# Fitting a helical minibinder to a fasciclin domain

A binder for this site on the fasciclin domain-containing protein of Euhalothece natronophila has to cover a chemically mixed surface. Short strands and loops rich in glycine and alanine offer little side-chain bulk to grip, while a neighbouring patch of proline, valine, leucine and methionine is bordered by glutamates. The problem is to bury the nonpolar parts without stranding polar groups away from water.

Target sequence: MAEAEEPEMDAEEAEAEEPEMDVEEAEAKDLVTLAQNEEDFSTLVAAVETAGLVETLQGEGPFTVFAPTDEAFDALPEGVLEFLLEPENQDLLERILTYHVVEGNIMSTDLETGSIESLGGGIAINVSEEGVKINNADVVQADVEASNGTVHIIDTVLAPAGFLQTVEERMN

Starting minibinder, 82 residues: SEEELEELEEELEKLEIKYYFYYRNYGQLLQYLEVFYEENKDIISEETYELMYRRFEALANAKLAEIEFLIFKARRKIKKLQ

A model of the two together, with the target as the first chain:
Amino acid sequence: MAEAEEPEMDAEEAEAEEPEMDVEEAEAKDLVTLAQNEEDFSTLVAAVETAGLVETLQGEGPFTVFAPTDEAFDALPEGVLEFLLEPENQDLLERILTYHVVEGNIMSTDLETGSIESLGGGIAINVSEEGVKINNADVVQADVEASNGTVHIIDTVLAPAGFLQTVEERMN
Amino acid sequence: SEEELEELEEELEKLEIKYYFYYRNYGQLLQYLEVFYEENKDIISEETYELMYRRFEALANAKLAEIEFLIFKARRKIKKLQ
């Protein structure tokens, strides 16, 4: 029964610094404010503002957001992000952004292999010993809590089936 | 380069064949699920059917979207080389 898991150096730099700071501050801030305070989400914030979704995501919620990093947005095909950010394409921008939003407060422990319904359609969930996969995206940091919801950070922008085909047709 | 263009065009053709294969077969699978449910309503609850349908549909759409991304990317690269 005795575990060697008890030598708690209280190495605040390793354990307390990263999770404590993020979790405690996240619980005080809504989803949008939390994203605005992080450098890794500058593209997501700009997209949310451009789509006119700030007030929606600052609402009562609760919401669960699968938040792509700036690196995830950089992996989109060349020109796609810039195209989506044009005023004529706000409908497409809103469509892809709402696909990342689920009504409800879903912690990683609540996720099961199967599917969930986002505001933009169904999303496949795979939970394994290797982690949580959202469609083809990996969750790189889970359970970042905001006052009105939960954020799961993902490494790939989620797109519903047919979305990129629609974008390509409109770009041509 | 001409060699790079030919490789991309071959890759694109393989991706398009793969997309069509998955699109058609996933669509058929969902259709069979619906027919099976309609013929077995006494055994399969609507709730169970809807759960199975949503799971298969989400998995199918995730796979189709992944292939769409690869096709889009290949087409953009080919356009730049032409």
């Amino acid at each position: 029964m005795a575990e060697a898991e008890e030598p708690e150096m209280d190495a605040e730099e390793a354990e307390a610094e990263e999770p404590e700071m993020d979790v405690e501050e996240a619980e005080a801030k809504d989803l949008v404010t939390l994203a605005q305070n992080e450098e890794d989400f500058s593209t997501l914030v700009a997209a949310v503002e451009t789509a006119g979704l700030v007030e929606t995501l600052q609402g009562e919620g609760p919401f669960t957001v699968f938040a792509p990093t700036d690196e995830a947005f950089d992996a989109l095909p060349e020109g796609v992000l810039e195209f989506l950010l044009e005023p004529e394409n706000q409908d497409l921008l809103e469509r892809i952004l709402t696909y990342h939003v689920v009504e409800g407060n879903i912690m990683s422990t609540d996720l099961e292999t199967g599917s969930i319904e986002s505001l933009g359609g169904g999303i496949a969930i795979n939970v394994s010993e290797e982690g949580v996969k959202i469609n083809n995206a990996d969750v790189v940091q889970a359970d970042v809590e905001a006052s009105n919801g939960t954020v799961h950070i993902i490494d790939t922008v989620l797109a519903p089936a047919g979305f990129l085909q629609t974008v390509e047709e409109r770009m041509n | 380069s001409e060699e790079e263009l030919e490789e991309l065009e071959e890759e694109l053709e393989k991706l398009e064949i793969k997309y069509y294969f998955y699109y058609r077969n996933y669509g058929q699978l969902l259709q069979y699920l619906e027919v099976f449910y309609e013929e077995n309503k006494d055994i399969i609850s609507e709730e169970t059917y809807e759960l199975m349908y949503r799971r298969f549909e989400a998995l199918a759409n995730a796979k189709l979207a992944e292939i769409e991304f690869l096709i889009f990317k290949a087409r953009r690269k080919i356009k730049k080389l032409q």

All structures and binding effects described here were computed, and none was measured.

The starting design met the target with its second helix. Binder R55, A58 and L59 lay against the strands at target G114 and A124, while N61 and E68 touched the loop around target A161. Binder F69 and F72 covered the nonpolar patch, and R75 and K80 formed salt bridges with target E168 and E78, respectively. Each mutant was compared with the parent, meaning the best design up to that point.

## A58K/E66D

Predicted affinity was far lower for A58K/E66D. Binder A58 had rested on target A124 and E66 had only grazed target N136, but the mutant could not be placed reliably. A long, charged lysine may not fit where a methyl group met the strand, although the shorter acid at 66 could also have contributed.

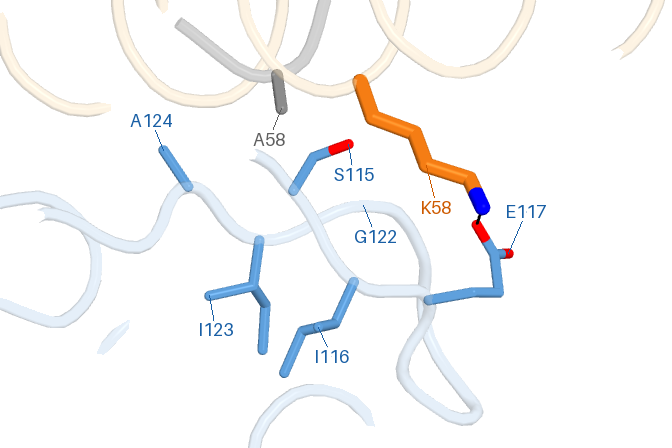
A58K near target S115, I123 and A124, with the old side chain in gray, the new one in orange and target residues in blue. The close-ups each come from a single predicted structure, whose polar contacts are dashed; the discussion ignores those that don't recur across predictions.

## R55L/F72E

The predicted effect of R55L/F72E was strongly negative. Binder R55 had touched target G114, and F72 had covered target P77, V80, L164, V167, E168 and M171. No dependable binding mode remained. Glutamate at 72 is the likelier cause, since it would put a negative charge on a nonpolar patch beside target E168, but the pair was not separated.

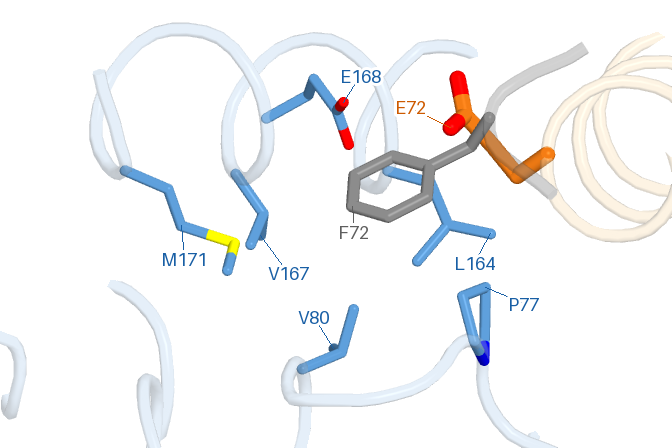
F72E with target P77, V80, L164, V167, E168 and M171.

## R55F/N61S

R55F/N61S raised predicted affinity. Binder F55 kept the arginine's contact with target G114 and extended it to T113. Where binder N61 had simply leaned on target A161, S61 hydrogen-bonded to that residue's backbone.

Both changes make chemical sense: a flat ring can lie over the backbone that glycine leaves exposed, and a small hydroxyl can approach a loop closely. Their separate contributions were unknown, and both were carried forward in the new parent.

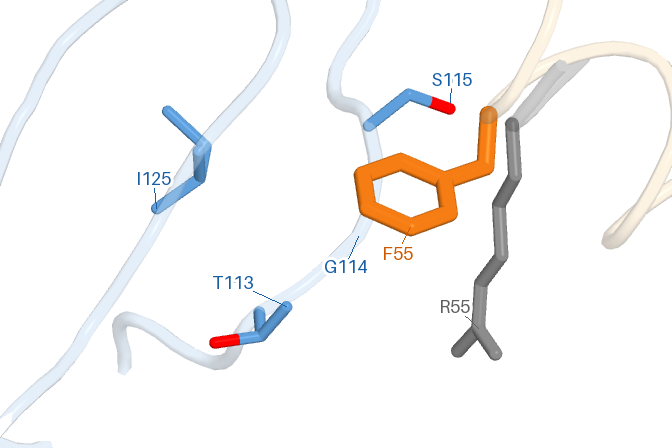
R55F beside target T113, G114 and S115.

## E68Q

With E68Q, predicted affinity fell sharply. The parent's E68 lay against target A161 and Q165 and hydrogen-bonded to the backbone of G162, whereas the mutant had no trustworthy placement. Glutamine retains the size of glutamate but loses its charge and exchanges an acceptor oxygen for a donor group. This suggests that the loop favored the carboxylate itself, probably as a partner for a backbone NH.

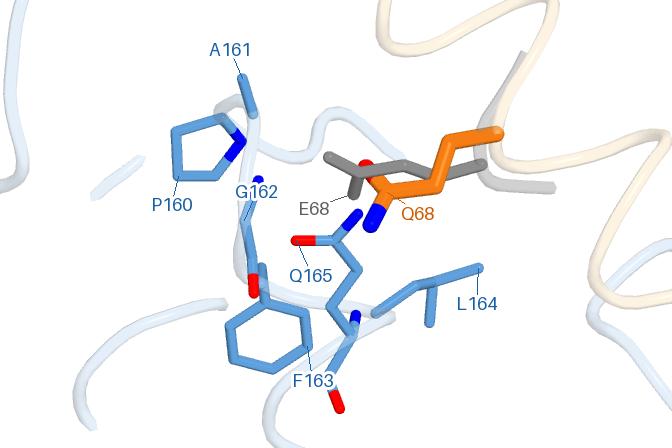
E68Q laid onto the earlier design's pose, near target A161, G162 and Q165.

## F55S/K73I

The F55S/K73I mutant had lower predicted affinity. Binder S55 still touched target G114 and gained a hydrogen bond to S115, but gave up T113. Binder I73 stayed against target P77 without the lysine's hydrogen bond to the A75 backbone, and binder L59 lost touch with target A124. The new bond apparently did not repay these losses, though either edit could have driven the decline.

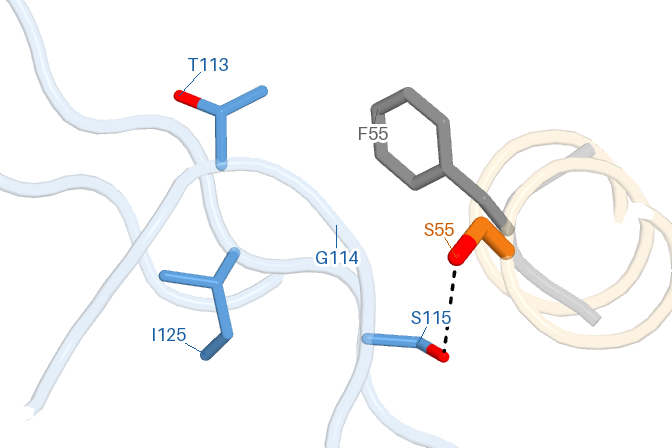
F55S with target T113, G114 and S115.

## R54E/E68R

R54E/E68R had a large negative predicted effect. Binder R54 had only brushed target S115, while E68 had held the loop at target A161 and G162. The mutant's position on the target was uncertain. Arginine cannot accept a hydrogen bond as a carboxylate does, so the result agreed with E68Q, although the charge reversal at 54 may have added to it.

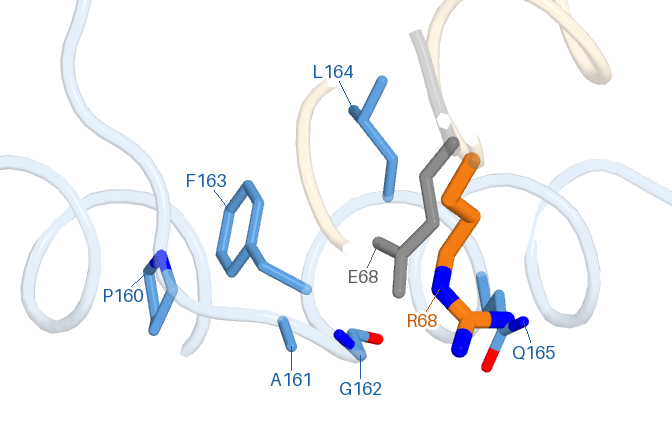
E68R laid onto the earlier design's pose, beside target A161, G162 and Q165.

## F55H/F72K

Predicted affinity dropped steeply with F55H/F72K. The edits removed the binder's phenyl rings from target T113 and G114 and from the patch around V80 and L164, leaving no well-defined complex. Lysine might seem a match for nearby target E168, but mutants with either charge at 72 had now fared badly. That points to a need for nonpolar bulk there, with the caveat that both also changed position 55.

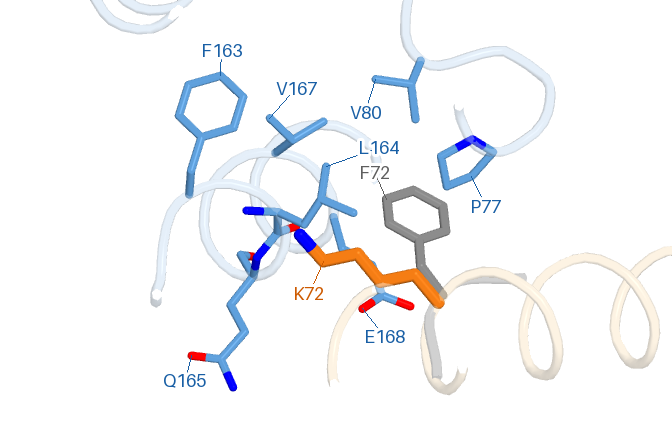
F72K laid onto the earlier design's pose, among target P77, V80, L164 and E168.

## A58M

On its own, A58M made predicted affinity much lower. The binder's alanine had fitted against target I123 and A124, and with methionine no convincing arrangement emerged. Because methionine is uncharged, size is the simplest explanation, and it also fits the earlier lysine. The helix seems to pass too close to the strand here for a long side chain.

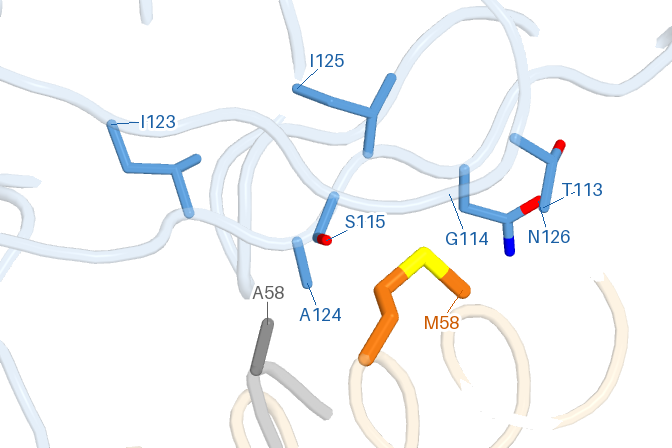
A58M facing target G114, I123 and A124.

## F55I/E68D

For F55I/E68D, the predicted effect was heavily negative. The parent's contacts, from F55 to target T113 and G114 and from E68 to the G162 loop, gave way to an unreliable model. Aspartate keeps the charge but is one methylene shorter, so it may fail to reach the backbone. Branched isoleucine might also cover the strand less well than a ring, which leaves the cause unresolved.

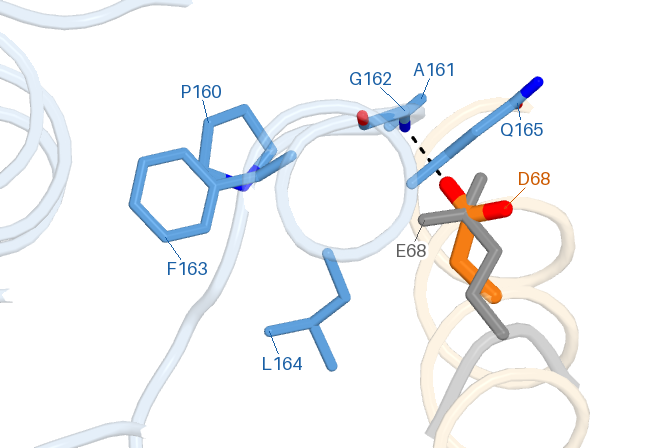
E68D near target P160, A161, G162 and Q165.

## A65D/R76H

A65D/R76H lowered predicted affinity greatly. Binder A65 had sat just within reach of target A159, P160 and A161, and R76 had hydrogen-bonded to the backbone of target E78. The mutant could not be positioned with any certainty. Aspartate may have forced a charge into a tight, largely nonpolar gap, histidine may have been too short to keep the bond, or both.

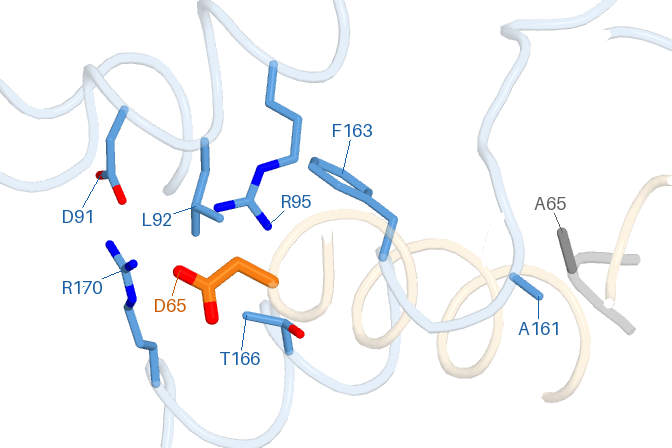
A65D laid onto the earlier design's pose, with target R95, A161, F163 and T166.

## S61V

Predicted affinity was much lower with S61V. Binder S61 had hydrogen-bonded to the target A161 backbone, but V61 lay against target A124 in a shifted complex. Binder E57 gained a hydrogen bond to target S115, A58 moved from target I123 to G114, and A65 met target N135. Binder F55 lost target G114, and L59 lost A124.

Valine has no hydroxyl and is branched close to the backbone, either of which could explain the displacement. New contacts did not amount to a better interface.

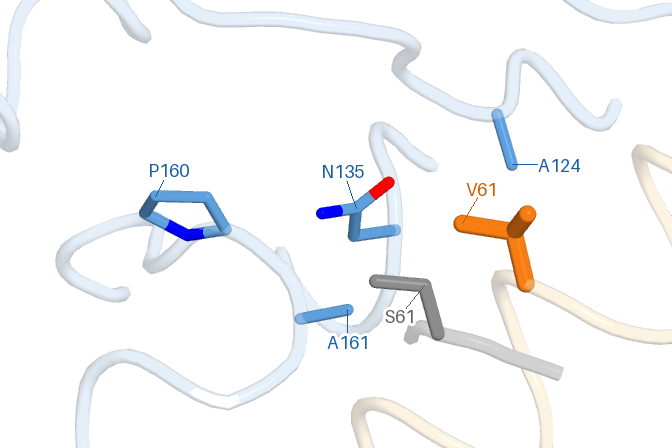
S61V with target A124, N135, P160 and A161.

## F69M

F69M had a positive predicted effect. In the parent, binder F69 touched target L76, A159 and L164. Methionine kept L76 and L164 and exchanged A159 for P77. Its flexible, unbranched side chain may follow this uneven nonpolar surface better than a rigid ring does. Here the gain belonged to a single edit, and the mutant became the parent.

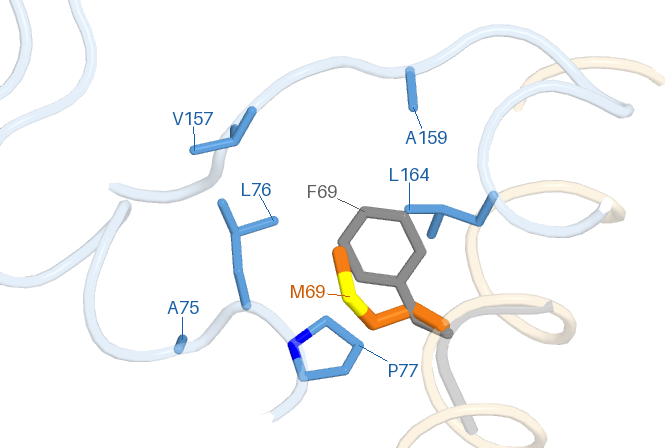
F69M among target L76, P77, A159 and L164.

## E68M

The predicted effect of E68M was severely negative. Binder E68 had still been touching target A161 and Q165 and bonding to the G162 backbone, but the mutant had no credible docked position. Methionine offers similar length with little capacity for hydrogen bonding. Together with the glutamine, arginine and aspartate mutants, this suggests that the position needs both the carboxylate and the reach of glutamate.

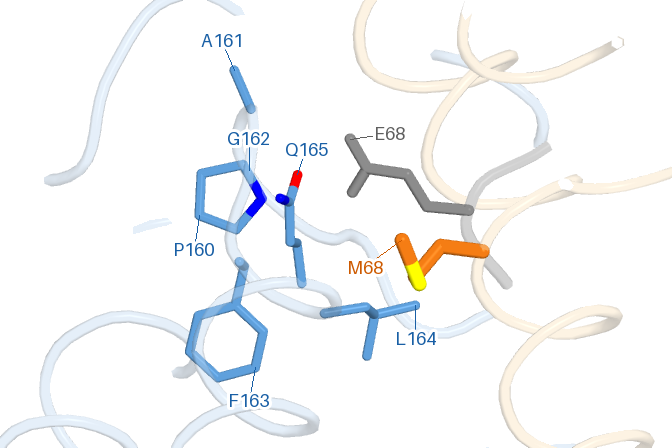
E68M beside target A161, G162 and Q165.

## K79R

K79R left predicted affinity essentially unchanged. Binder K79 had no persistent target contact, whereas R79 hydrogen-bonded to N172, the target's terminal residue. A bond at an exposed chain end competes with water and may be worth little. The parent was retained.

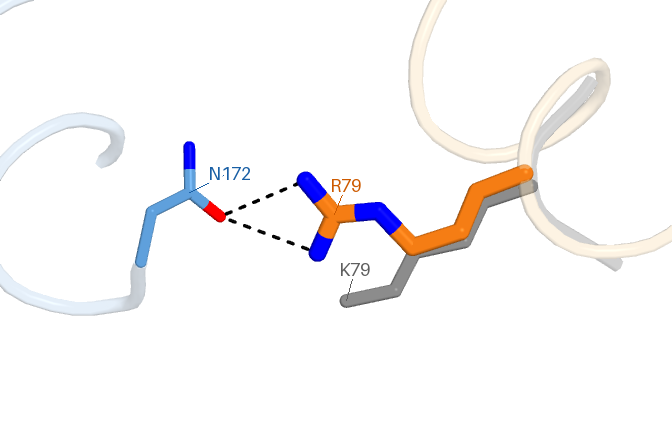
K79R and target N172.

## L59Q/R76Q

The predicted effect of L59Q/R76Q was about neutral. Binder Q59 preserved the leucine's contact with target A124 and added a hydrogen bond to N126. Binder Q76 kept the arginine's bond to the target E78 backbone and rested against P77 and E78.

Elsewhere, binder E68 gained packing against target G162, but A58 lost target I123 and F72 lost L164 and V167. Gains and losses may have cancelled, and neither edit was carried forward.

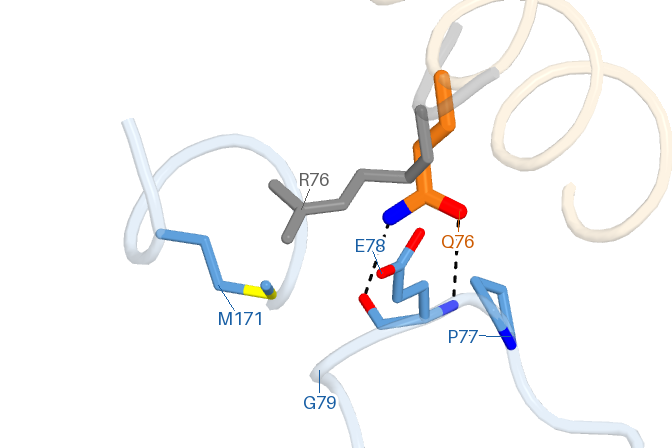
R76Q near target P77, E78 and G79.

## E39A/K79R

E39A/K79R made no appreciable difference to predicted affinity. Position 39, in the binder's first helix, had no lasting target contact as either glutamate or alanine. Binder R79, replacing a lysine that made none, only skimmed target N172 this time, which suggests that its earlier hydrogen bond was marginal. The parent stayed as it was.

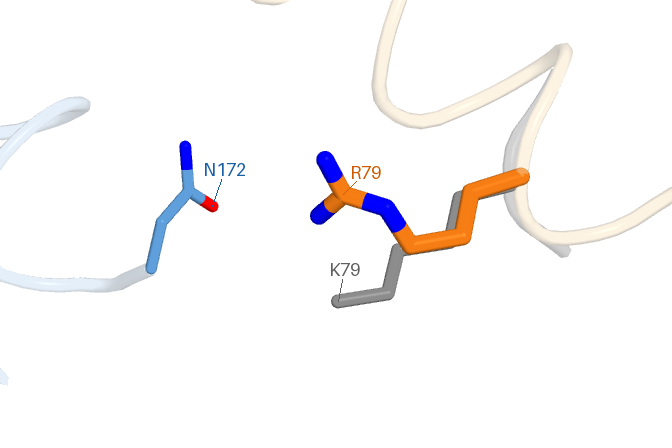
K79R, from the E39A/K79R mutant, beside target N172.

## What this target wants from a binder

The best design carried R55F/N61S/F69M. Its predicted affinity was far higher than that of the starting design, and its interface was modelled with confidence.

Final sequence: SEEELEELEEELEKLEIKYYFYYRNYGQLLQYLEVFYEENKDIISEETYELMYRFFEALASAKLAEIEMLIFKARRKIKKLQ

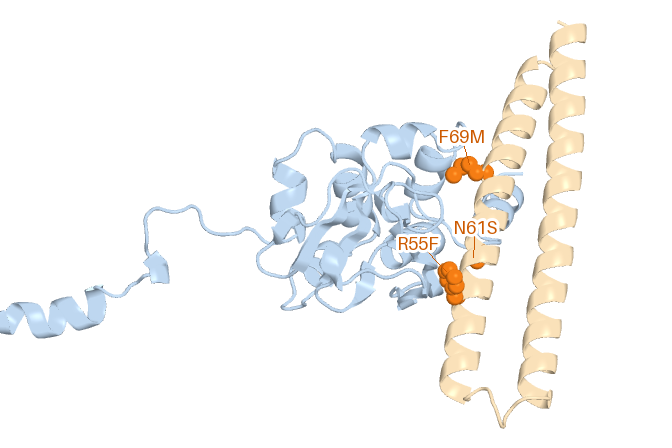
The whole final complex, with the target in pale blue, the binder in pale orange and side chains that differ from the start as orange spheres.

Along the target's strands and adjoining loop, the predictions favor a close approach by small binder residues. That means alanine at 58 against target I123 and A124, and serine at 61 bonding to the A161 backbone. Phenylalanine at 55 over target T113 and G114, and alanine at 65 against P160, also appear suitable, although neither position was changed alone.

The best-supported polar requirement is binder E68, bonded to the target G162 backbone. On the nonpolar patch, the predictions favor flexible M69 against target L76, P77 and L164, alongside aromatic F72 spanning P77, V80, L164, V167 and M171. Around that patch, binder K73 and R76 bond to target backbone, and R75 and K80 pair with target E168 and E78, though their individual worth was not established.

The predictions argue against a long side chain at 58, valine at 61 and replacing glutamate at 68, and less directly against charge at 65 or 72. Extra hydrogen bonds at the margins brought no predicted gain, so the central fit deserves attention first.